Substitutions in a nanobody against an MmcB-related protein

The target is a protein from Rhodobacterales that is related to the DNA repair protein MmcB, and the binder is a nanobody of 113 residues.

Target sequence: MTLDLQPGQKLARGVSRHLLAHGFVSVEEFVPTRGLRVDVMGLGPKGELWVIECKSSRADYLTDSKWQGYLDWCDRFFWAVDTDFPTDLLPEETGLIIADAYDAEIIRMAPEDKLAPARRKKMIQKFATDTARRLQALRDPRI

Starting nanobody: DVQLQASGGGSVQAGGSLRLSCVASQNLDIFRIVGWYRQVPGSQRERVALIFGTRPFYAGSVEGRFTISRDNAKNSIYLQMNNLKPEDSAVYYCRARSGGSYWGQGTQVTVSS

Backbone model:
């Protein structure tokens, strides 16, 4: 349920549902490298790696000075925002997704800048081990 | 299942107007996203306009000339197309989405110079 989710978490949920319907699996709060955390990392059926950053307000976007670093860790980069967000703020050379807690739609496809093969392999392995660890924690919580 | 019936296409001269209509077989308000797409032979289907919730989004090539609307009471989605250009010639498809997508059968728009 979305009742206790923060605005950015609601966006991430809608994005994840949209991605799943199109064959992408995803994980929230993914860490591609020490010191970076992305809101959503999507993994496509051909090994595509997409980073989606969720912004809930103008202030949220304007105070983010780290987002360019995410470009080195994905094939495509997207912003996810709600229907009220001032989308003109967002750089045109990035992808754009409109979302709410229940669904999403890609409005602008991000340009593709393919990861080097070694980095792709590392990110897919990290995605797999991270999601497996999270699944284990859900099935066997330490109480 | 939901069925969408598109209509309103036809031939017009450049500068003219057409209004496309798309009628849904059930209550349209369950669809969070409705839209119009177009396709010319040999190309991929492209987004023309959509409404997400209450906010419309347009392709840059049609902004200012086309207006999308929905009328939930009539289970209908509309596309008002003004100042038509030959490059607007295509088959236009309506779409409604809530989880899955449903598509209309298409309606041909032909704009002659």
């Amino acid at each position: 349920m979305t009742l206790d989710l923060q605005p950015g978490q609601k966006l991430a949920r809608g994005v994840s549902r949209h991605l799943l319907a199109h064959g992408f699996v995803s994980v929230e709060e993914f860490v591609p490298t020490r010191g970076l955390r992305v809101d959503v990392m999507g993994l496509g059926p051909k090994g595509e790696l997409w980073v989606i950053e969720c912004k809930s307000s103008r202030a949220d976007y304007l105070t983010d000075s780290k987002w360019q670093g995410y470009l080195d860790w994905c094939d495509r980069f997207f912003w996810a925002v709600d229907t009220d967000f001032p989308t003109d703020l967002l750089p045109e050379e990035t992808g754009l997704i409109i979302a709410d807690a229940y669904d999403a739609e890609i409005i602008r496809m991000a340009p593709e800048d393919k990861l080097a093969p070694a980095r792709r392999k590392k990110m897919i392995q990290k995605f797999a081990t991270d999601t497996a660890r999270r699944l284990q924690a859900l099935r066997d919580p330490r109480i | 299942d939901v069925q969408l019936q598109a209509s309103g296409g036809g031939s017009v001269q450049a500068g003219g107007s057409l209004r496309l209509s798309c009628v849904a077989s059930q209550n349209l308000d369950i669809f969070r996203i409705v839209g119009w797409y177009r396709q010319v032979p040999g190309s991929q289907r492209e987004r023309v306009a959509l409404i997400f919730g209450t906010r419309p989004f347009y392709a840059g090539s049609v902004e200012g000339r086309f207006t999308i609307s929905r009328d939930n009471a009539k289970n209908s989605i509309y596309l008002q197309m003004n100042n038509l250009k030959p490059e607007d010639s295509a088959v236009y498809y309506c779409r409604a989405r809530s989880g899955g997508s449903y598509w209309g059968q298409g309606t041909q728009v032909t704009v002659s110079s």

The site centres on target strand residues I98, A99, D100, D103, A104, E105 and I107, a mix of hydrophobic and acidic side chains. Around them lie target T83, D84, F85 and Y102 in loops, and H18 and T87 in helices. All structures and binding outcomes here are computational estimates, and none has been measured. Numbering runs sequentially along each chain rather than by an antibody scheme, and residues belong to the nanobody unless marked as the target's.

In the starting model, R32 in CDR1, R95 in the framework and R97 in CDR3 form salt bridges to the target's acids. From CDR2, L50, F52 and F57 rest against the target's strands, while R55 reaches a neighbouring loop. Each round alters the parent sequence, meaning the best design so far.

What does R32L/R55M do to the starting design? It is predicted to be severely damaging and is discarded. R32 forms a salt bridge with target D100, while R55 lies against target T83 and hydrogen bonds to the backbone of target T83 and F85. The variant has no reliable placement on the target. Neither hydrophobic replacement can supply those polar interactions, a plausible cause, though the two effects cannot be separated.

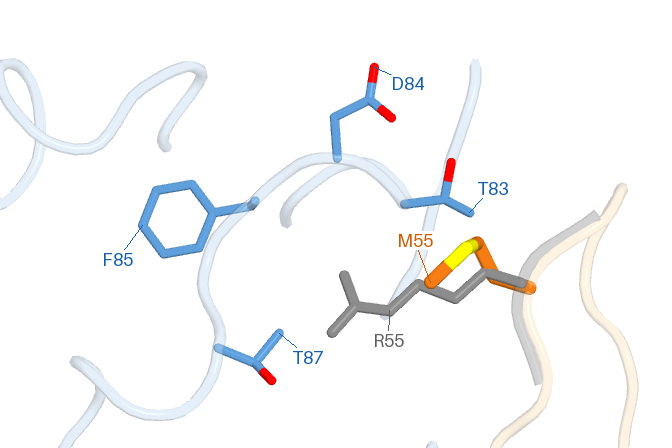
R55M beside target T83, D84, F85 and T87, with the old side chain in gray, the new one in orange and target residues in blue. These views use one predicted model apiece and draw its polar contacts as dashes; the discussion ignores those that don't recur across predictions.

How does F52N fare? This substitution is expected to reduce affinity sharply, so F52 stays. Its ring sits in the middle of the site, against target T83, I98, A99, D100, A104 and E105. Asparagine is probably too small and polar to cover that surface, and no convincing bound arrangement emerges.

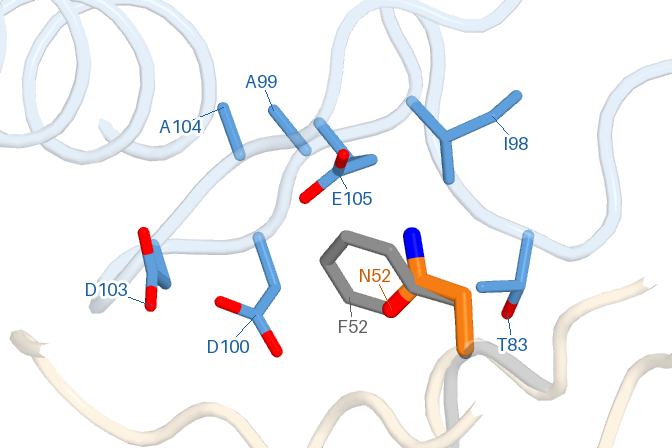
F52N, overlaid on the parent's pose, among target T83, I98, D100, A104 and E105.

What follows from R32D/L50W? The pair is predicted to be highly damaging and is dropped. Aspartate puts a negative charge where R32 pairs with target D100, and tryptophan adds bulk where L50 meets target E105 and I107. Repulsion, crowding or both could be responsible, but the variant's position is too uncertain to tell.

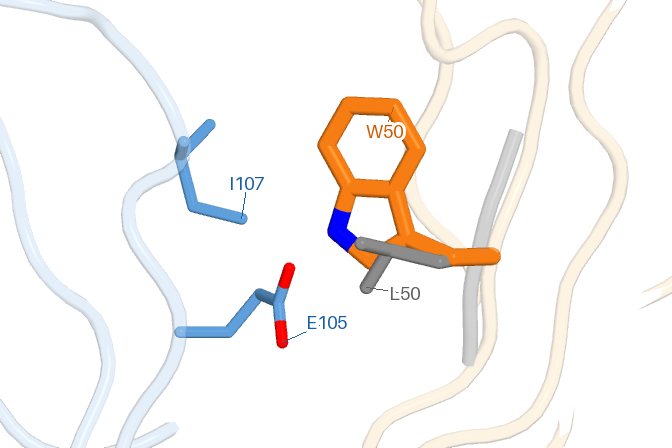
L50W, overlaid on the parent's pose, beside target E105 and I107.

What is the effect of R32M/R97Y? A large reduction in affinity is expected, and the parent sequence stands. R97 forms salt bridges with target D103 and E105 and hydrogen bonds to target H18 and the backbone of target A104. Replacing it along with R32, the partner of target D100, removes positive charge facing an acidic surface. That may be why the variant finds no dependable docking position.

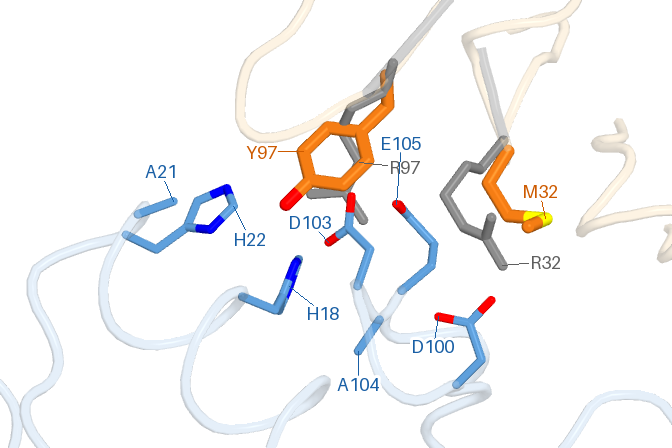
R32M/R97Y, overlaid on the parent's pose, near target H18, D100, D103, A104 and E105.

What happens with F52T? It is predicted to be very damaging and is not kept. Threonine's short, branched side chain offers little of the flat surface that phenylalanine lays across target I98, A99 and their neighbours. No trustworthy complex is modelled, but together with F52N the result suggests that small polar residues suit this position poorly.

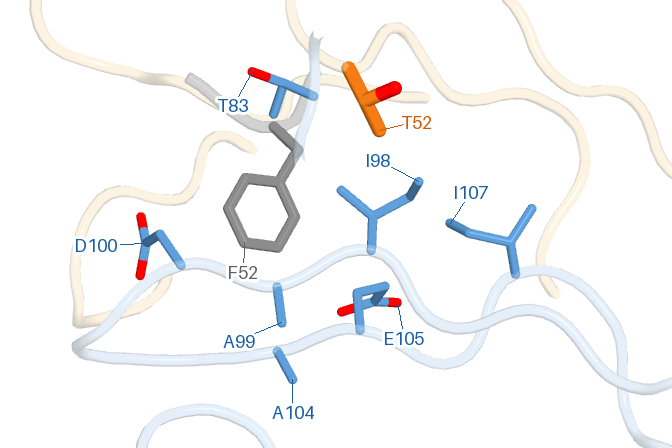
F52T with target T83, I98, A99, D100, A104, E105 and I107.

How does F52Y/G100I compare? It is predicted to be advantageous and becomes the parent sequence. Y52 keeps most of the ring's packing and adds hydrogen bonds to target D100 and the backbone of target D103. Position 100, in CDR3, makes no persistent target contact as either glycine or isoleucine. The tyrosine hydroxyl is the more visible explanation, although this round alone cannot apportion the gain.

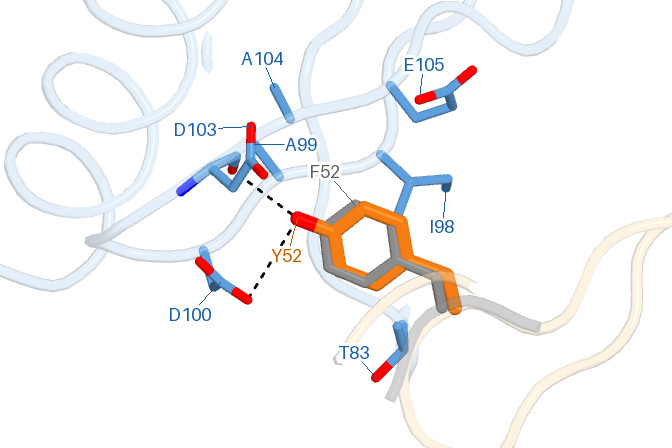
F52Y among target T83, I98, A99, D100, D103, A104 and E105.

What does R55H/R97L do on this background? It is expected to reduce affinity greatly, and both arginines stay. In the parent, R55 hydrogen bonds to target T87 as well as the backbone of target T83 and F85, a span that histidine may be too short to cover. Leucine cannot reproduce the salt bridges from R97 to target D103 and E105. Either loss could matter, and the variant's binding mode is unresolved.

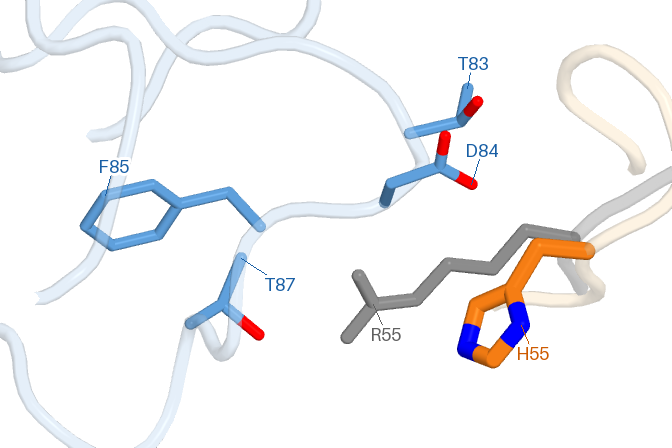
R55H, overlaid on the parent's pose, beside target T83, D84, F85 and T87.

What comes of Y52D? The substitution is predicted to be damaging and is set aside. The nanobody adopts a different pose, in which D52 touches and hydrogen bonds to target Q68 instead of covering the central strands. A likely reading is that aspartate both forfeits the ring's packing and is repelled by target D100, D103 and E105.

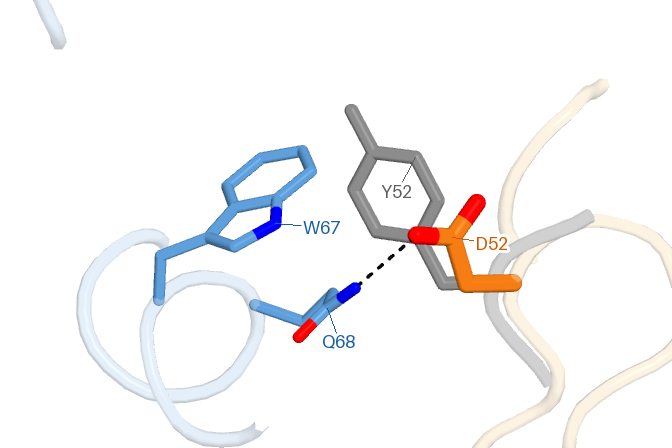
Y52D near target W67 and Q68, with the parent nanobody overlaid on the new pose.

How does the design respond to L50Y? Affinity is expected to fall steeply, so leucine remains. L50 fits against target E105 and I107, whereas the tyrosine variant cannot be placed with confidence. This single substitution suggests there is little room for a large aromatic group here, which would also fit the earlier pair containing L50W.

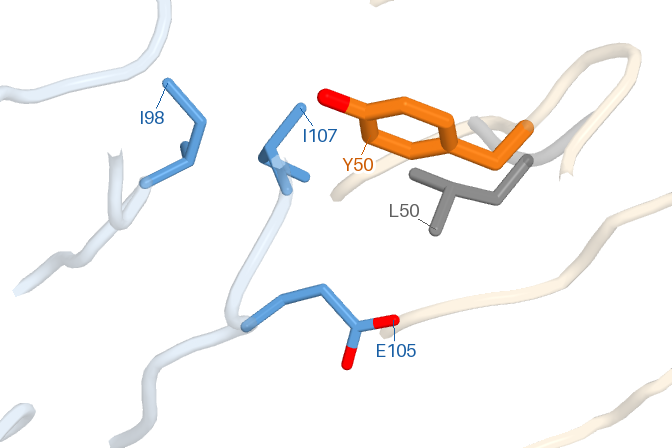
L50Y beside target I98, E105 and I107.

What about F57L/R97A? This combination is predicted to be severely damaging and is discarded. F57 covers the hydrophobic target residues I98 and I107, and leucine offers them less surface. Alanine removes the charge and reach that R97 uses to engage target H18, D103, A104 and E105. With both changed and no settled pose, the cost of F57L itself remains unknown.

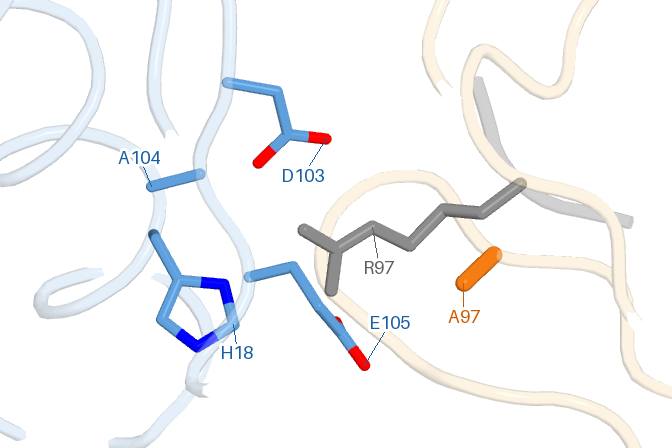
R97A with target H18, D103, A104 and E105.

Where does I33V/Y52I lead? It is expected to reduce affinity markedly, leaving the parent sequence unchanged. I52 still contacts target T83, I98 and E105 and reaches target I107, but it loses the tyrosine's hydrogen bonds and its packing against target D100 and A104. L50 also loses contact with target I107. Position 33 in CDR1 only grazes the target before and after, so the contacts point toward position 52 without proving it responsible.

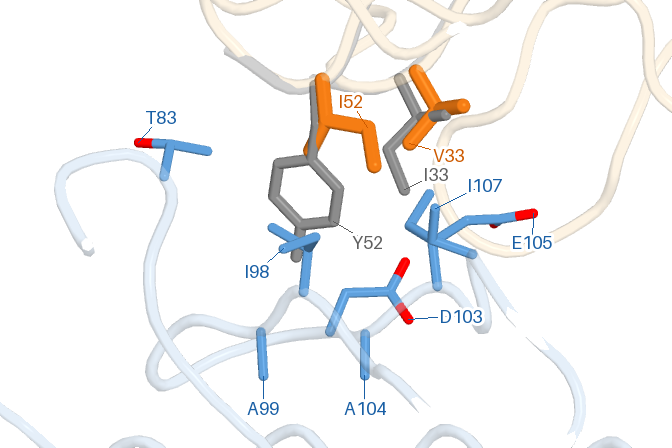
I33V/Y52I among target T83, I98, D103, A104, E105 and I107.

What does R97K bring? It is expected to enhance affinity and joins F52Y/G100I in the parent sequence. Lysine keeps the salt bridges to target D103 and E105 and the hydrogen bonds to target H18 and the A104 backbone, and it also packs against target D103. Nearby, I33 now rests on target D103 and E105, and Y52 gains a hydrogen bond to the backbone of target D100. The slimmer cation may let the surrounding loops settle closer.

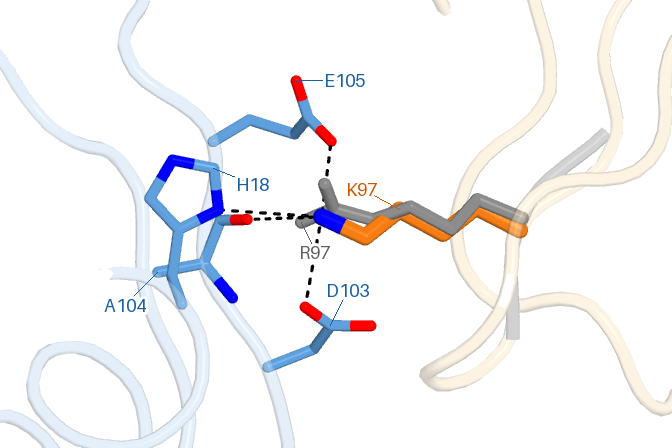
R97K with target H18, D103, A104 and E105.

How does D29A turn out? It is predicted to be tolerated, with about the same affinity, and is not carried forward. Neither aspartate nor alanine at this CDR1 position makes a lasting contact with the target. Removing a negative charge apparently offers little when the residue lies outside the interface, even against an acidic site.

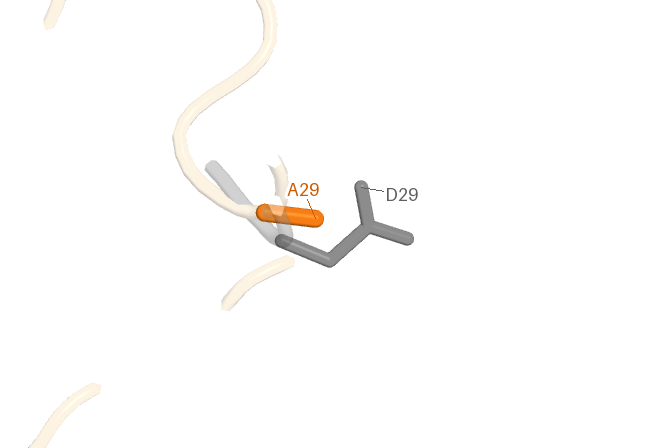
D29A, with no target residue close enough to be drawn.

What is the result of R55N? This substitution is predicted to be damaging, so R55 is retained. Asparagine still touches target T83, but the hydrogen bonds to target T87 and the backbone of target T83 and F85 disappear. Polarity alone seems insufficient, probably because it takes a long side chain to carry donors to those partners.

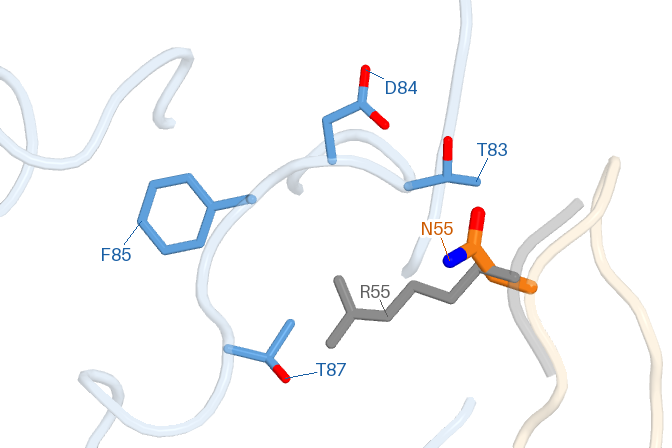
R55N beside target T83, D84, F85 and T87.

How does Y52Q/K97Y perform? The pair is expected to reduce affinity drastically and is dropped. Glutamine can form hydrogen bonds but lacks the ring that Y52 spreads over the central strands. Tyrosine at 97 lacks the charge that pairs with target D103 and E105. No reliable complex is obtained, and either loss could account for that.

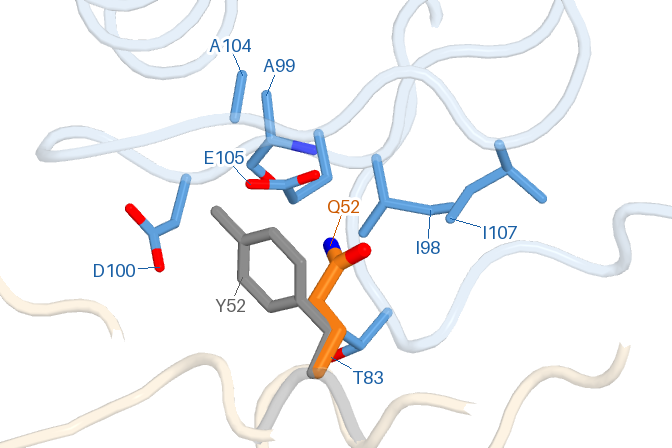
Y52Q, overlaid on the parent's pose, among target T83, I98, D100, A104 and E105.

What happens when Y52F restores the original residue? The reversal is predicted to be strongly damaging, and tyrosine stays. Phenylalanine packs against the same target residues but cannot hydrogen bond to the backbone of target D100, D103 and A104, and I33 loses its contact with target D103. Because only the hydroxyl is removed, this round isolates its value, at least alongside K97 and I100.

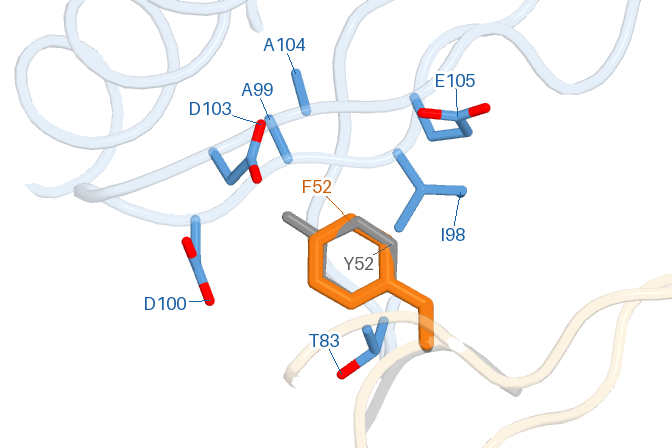
Y52F among target T83, I98, A99, D100, D103, A104 and E105.

What does I33L/T54R do? It is predicted to be tolerated but brings no clear gain, so the parent sequence is kept. L33 touches target E105 but no longer target D103, and position 54 in CDR2 has no stable target contact with either side chain. R32 gains packing against target D100, while Y52 loses its hydrogen bond to that residue's backbone and K97 loses packing against target D103. These small shifts may roughly cancel.

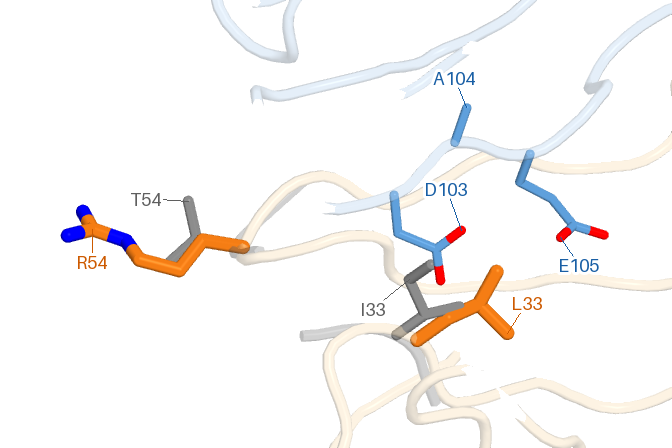
I33L/T54R with target D103, A104 and E105.

The best design overall carries F52Y/R97K/G100I. It is predicted to bind far better than the starting nanobody, although its modelled interface is only moderately certain.

Final sequence: DVQLQASGGGSVQAGGSLRLSCVASQNLDIFRIVGWYRQVPGSQRERVALIYGTRPFYAGSVEGRFTISRDNAKNSIYLQMNNLKPEDSAVYYCRAKSGISYWGQGTQVTVSS

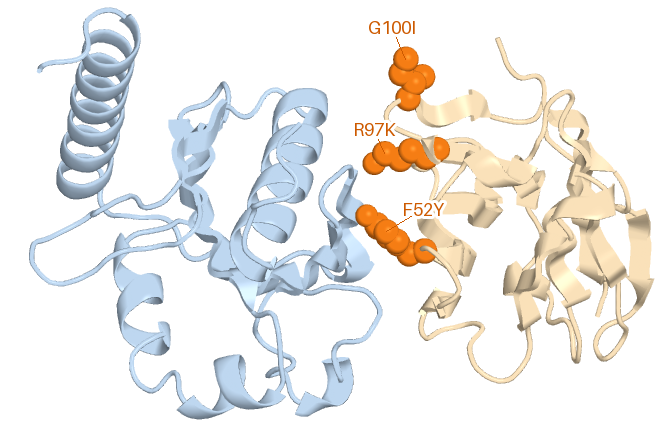
The whole final complex, with the target in pale blue, the nanobody in pale orange and the side chains of Y52, K97 and I100 as orange spheres.

For this target, the predictions favor an aromatic centre surrounded by positive charge. Position 52 does best as tyrosine, whose ring covers the strands around target I98 and A104 while its hydroxyl bonds to the target backbone. Position 97 appears to need a cation for target D103 and E105, with lysine preferred over arginine. Position 55 favors arginine, a long hydrogen bond donor, for target T83, F85 and T87, and position 50 favors leucine beside target I107. The modelled interface also draws on the salt bridges from R32 to target D100 and from R95 to target E105, and on F57 against target I98 and I107, though none of these is tested alone.

The predictions argue against smaller, acidic or hydroxyl-free replacements at 52, large aromatics at 50 and a short side chain at 55. Every variant that removes the positive charge at 32 or 97 also fares poorly, although always in company with another substitution. Positions 29 and 54, which make no lasting target contact, accept the substitutions tried without a predicted gain in affinity.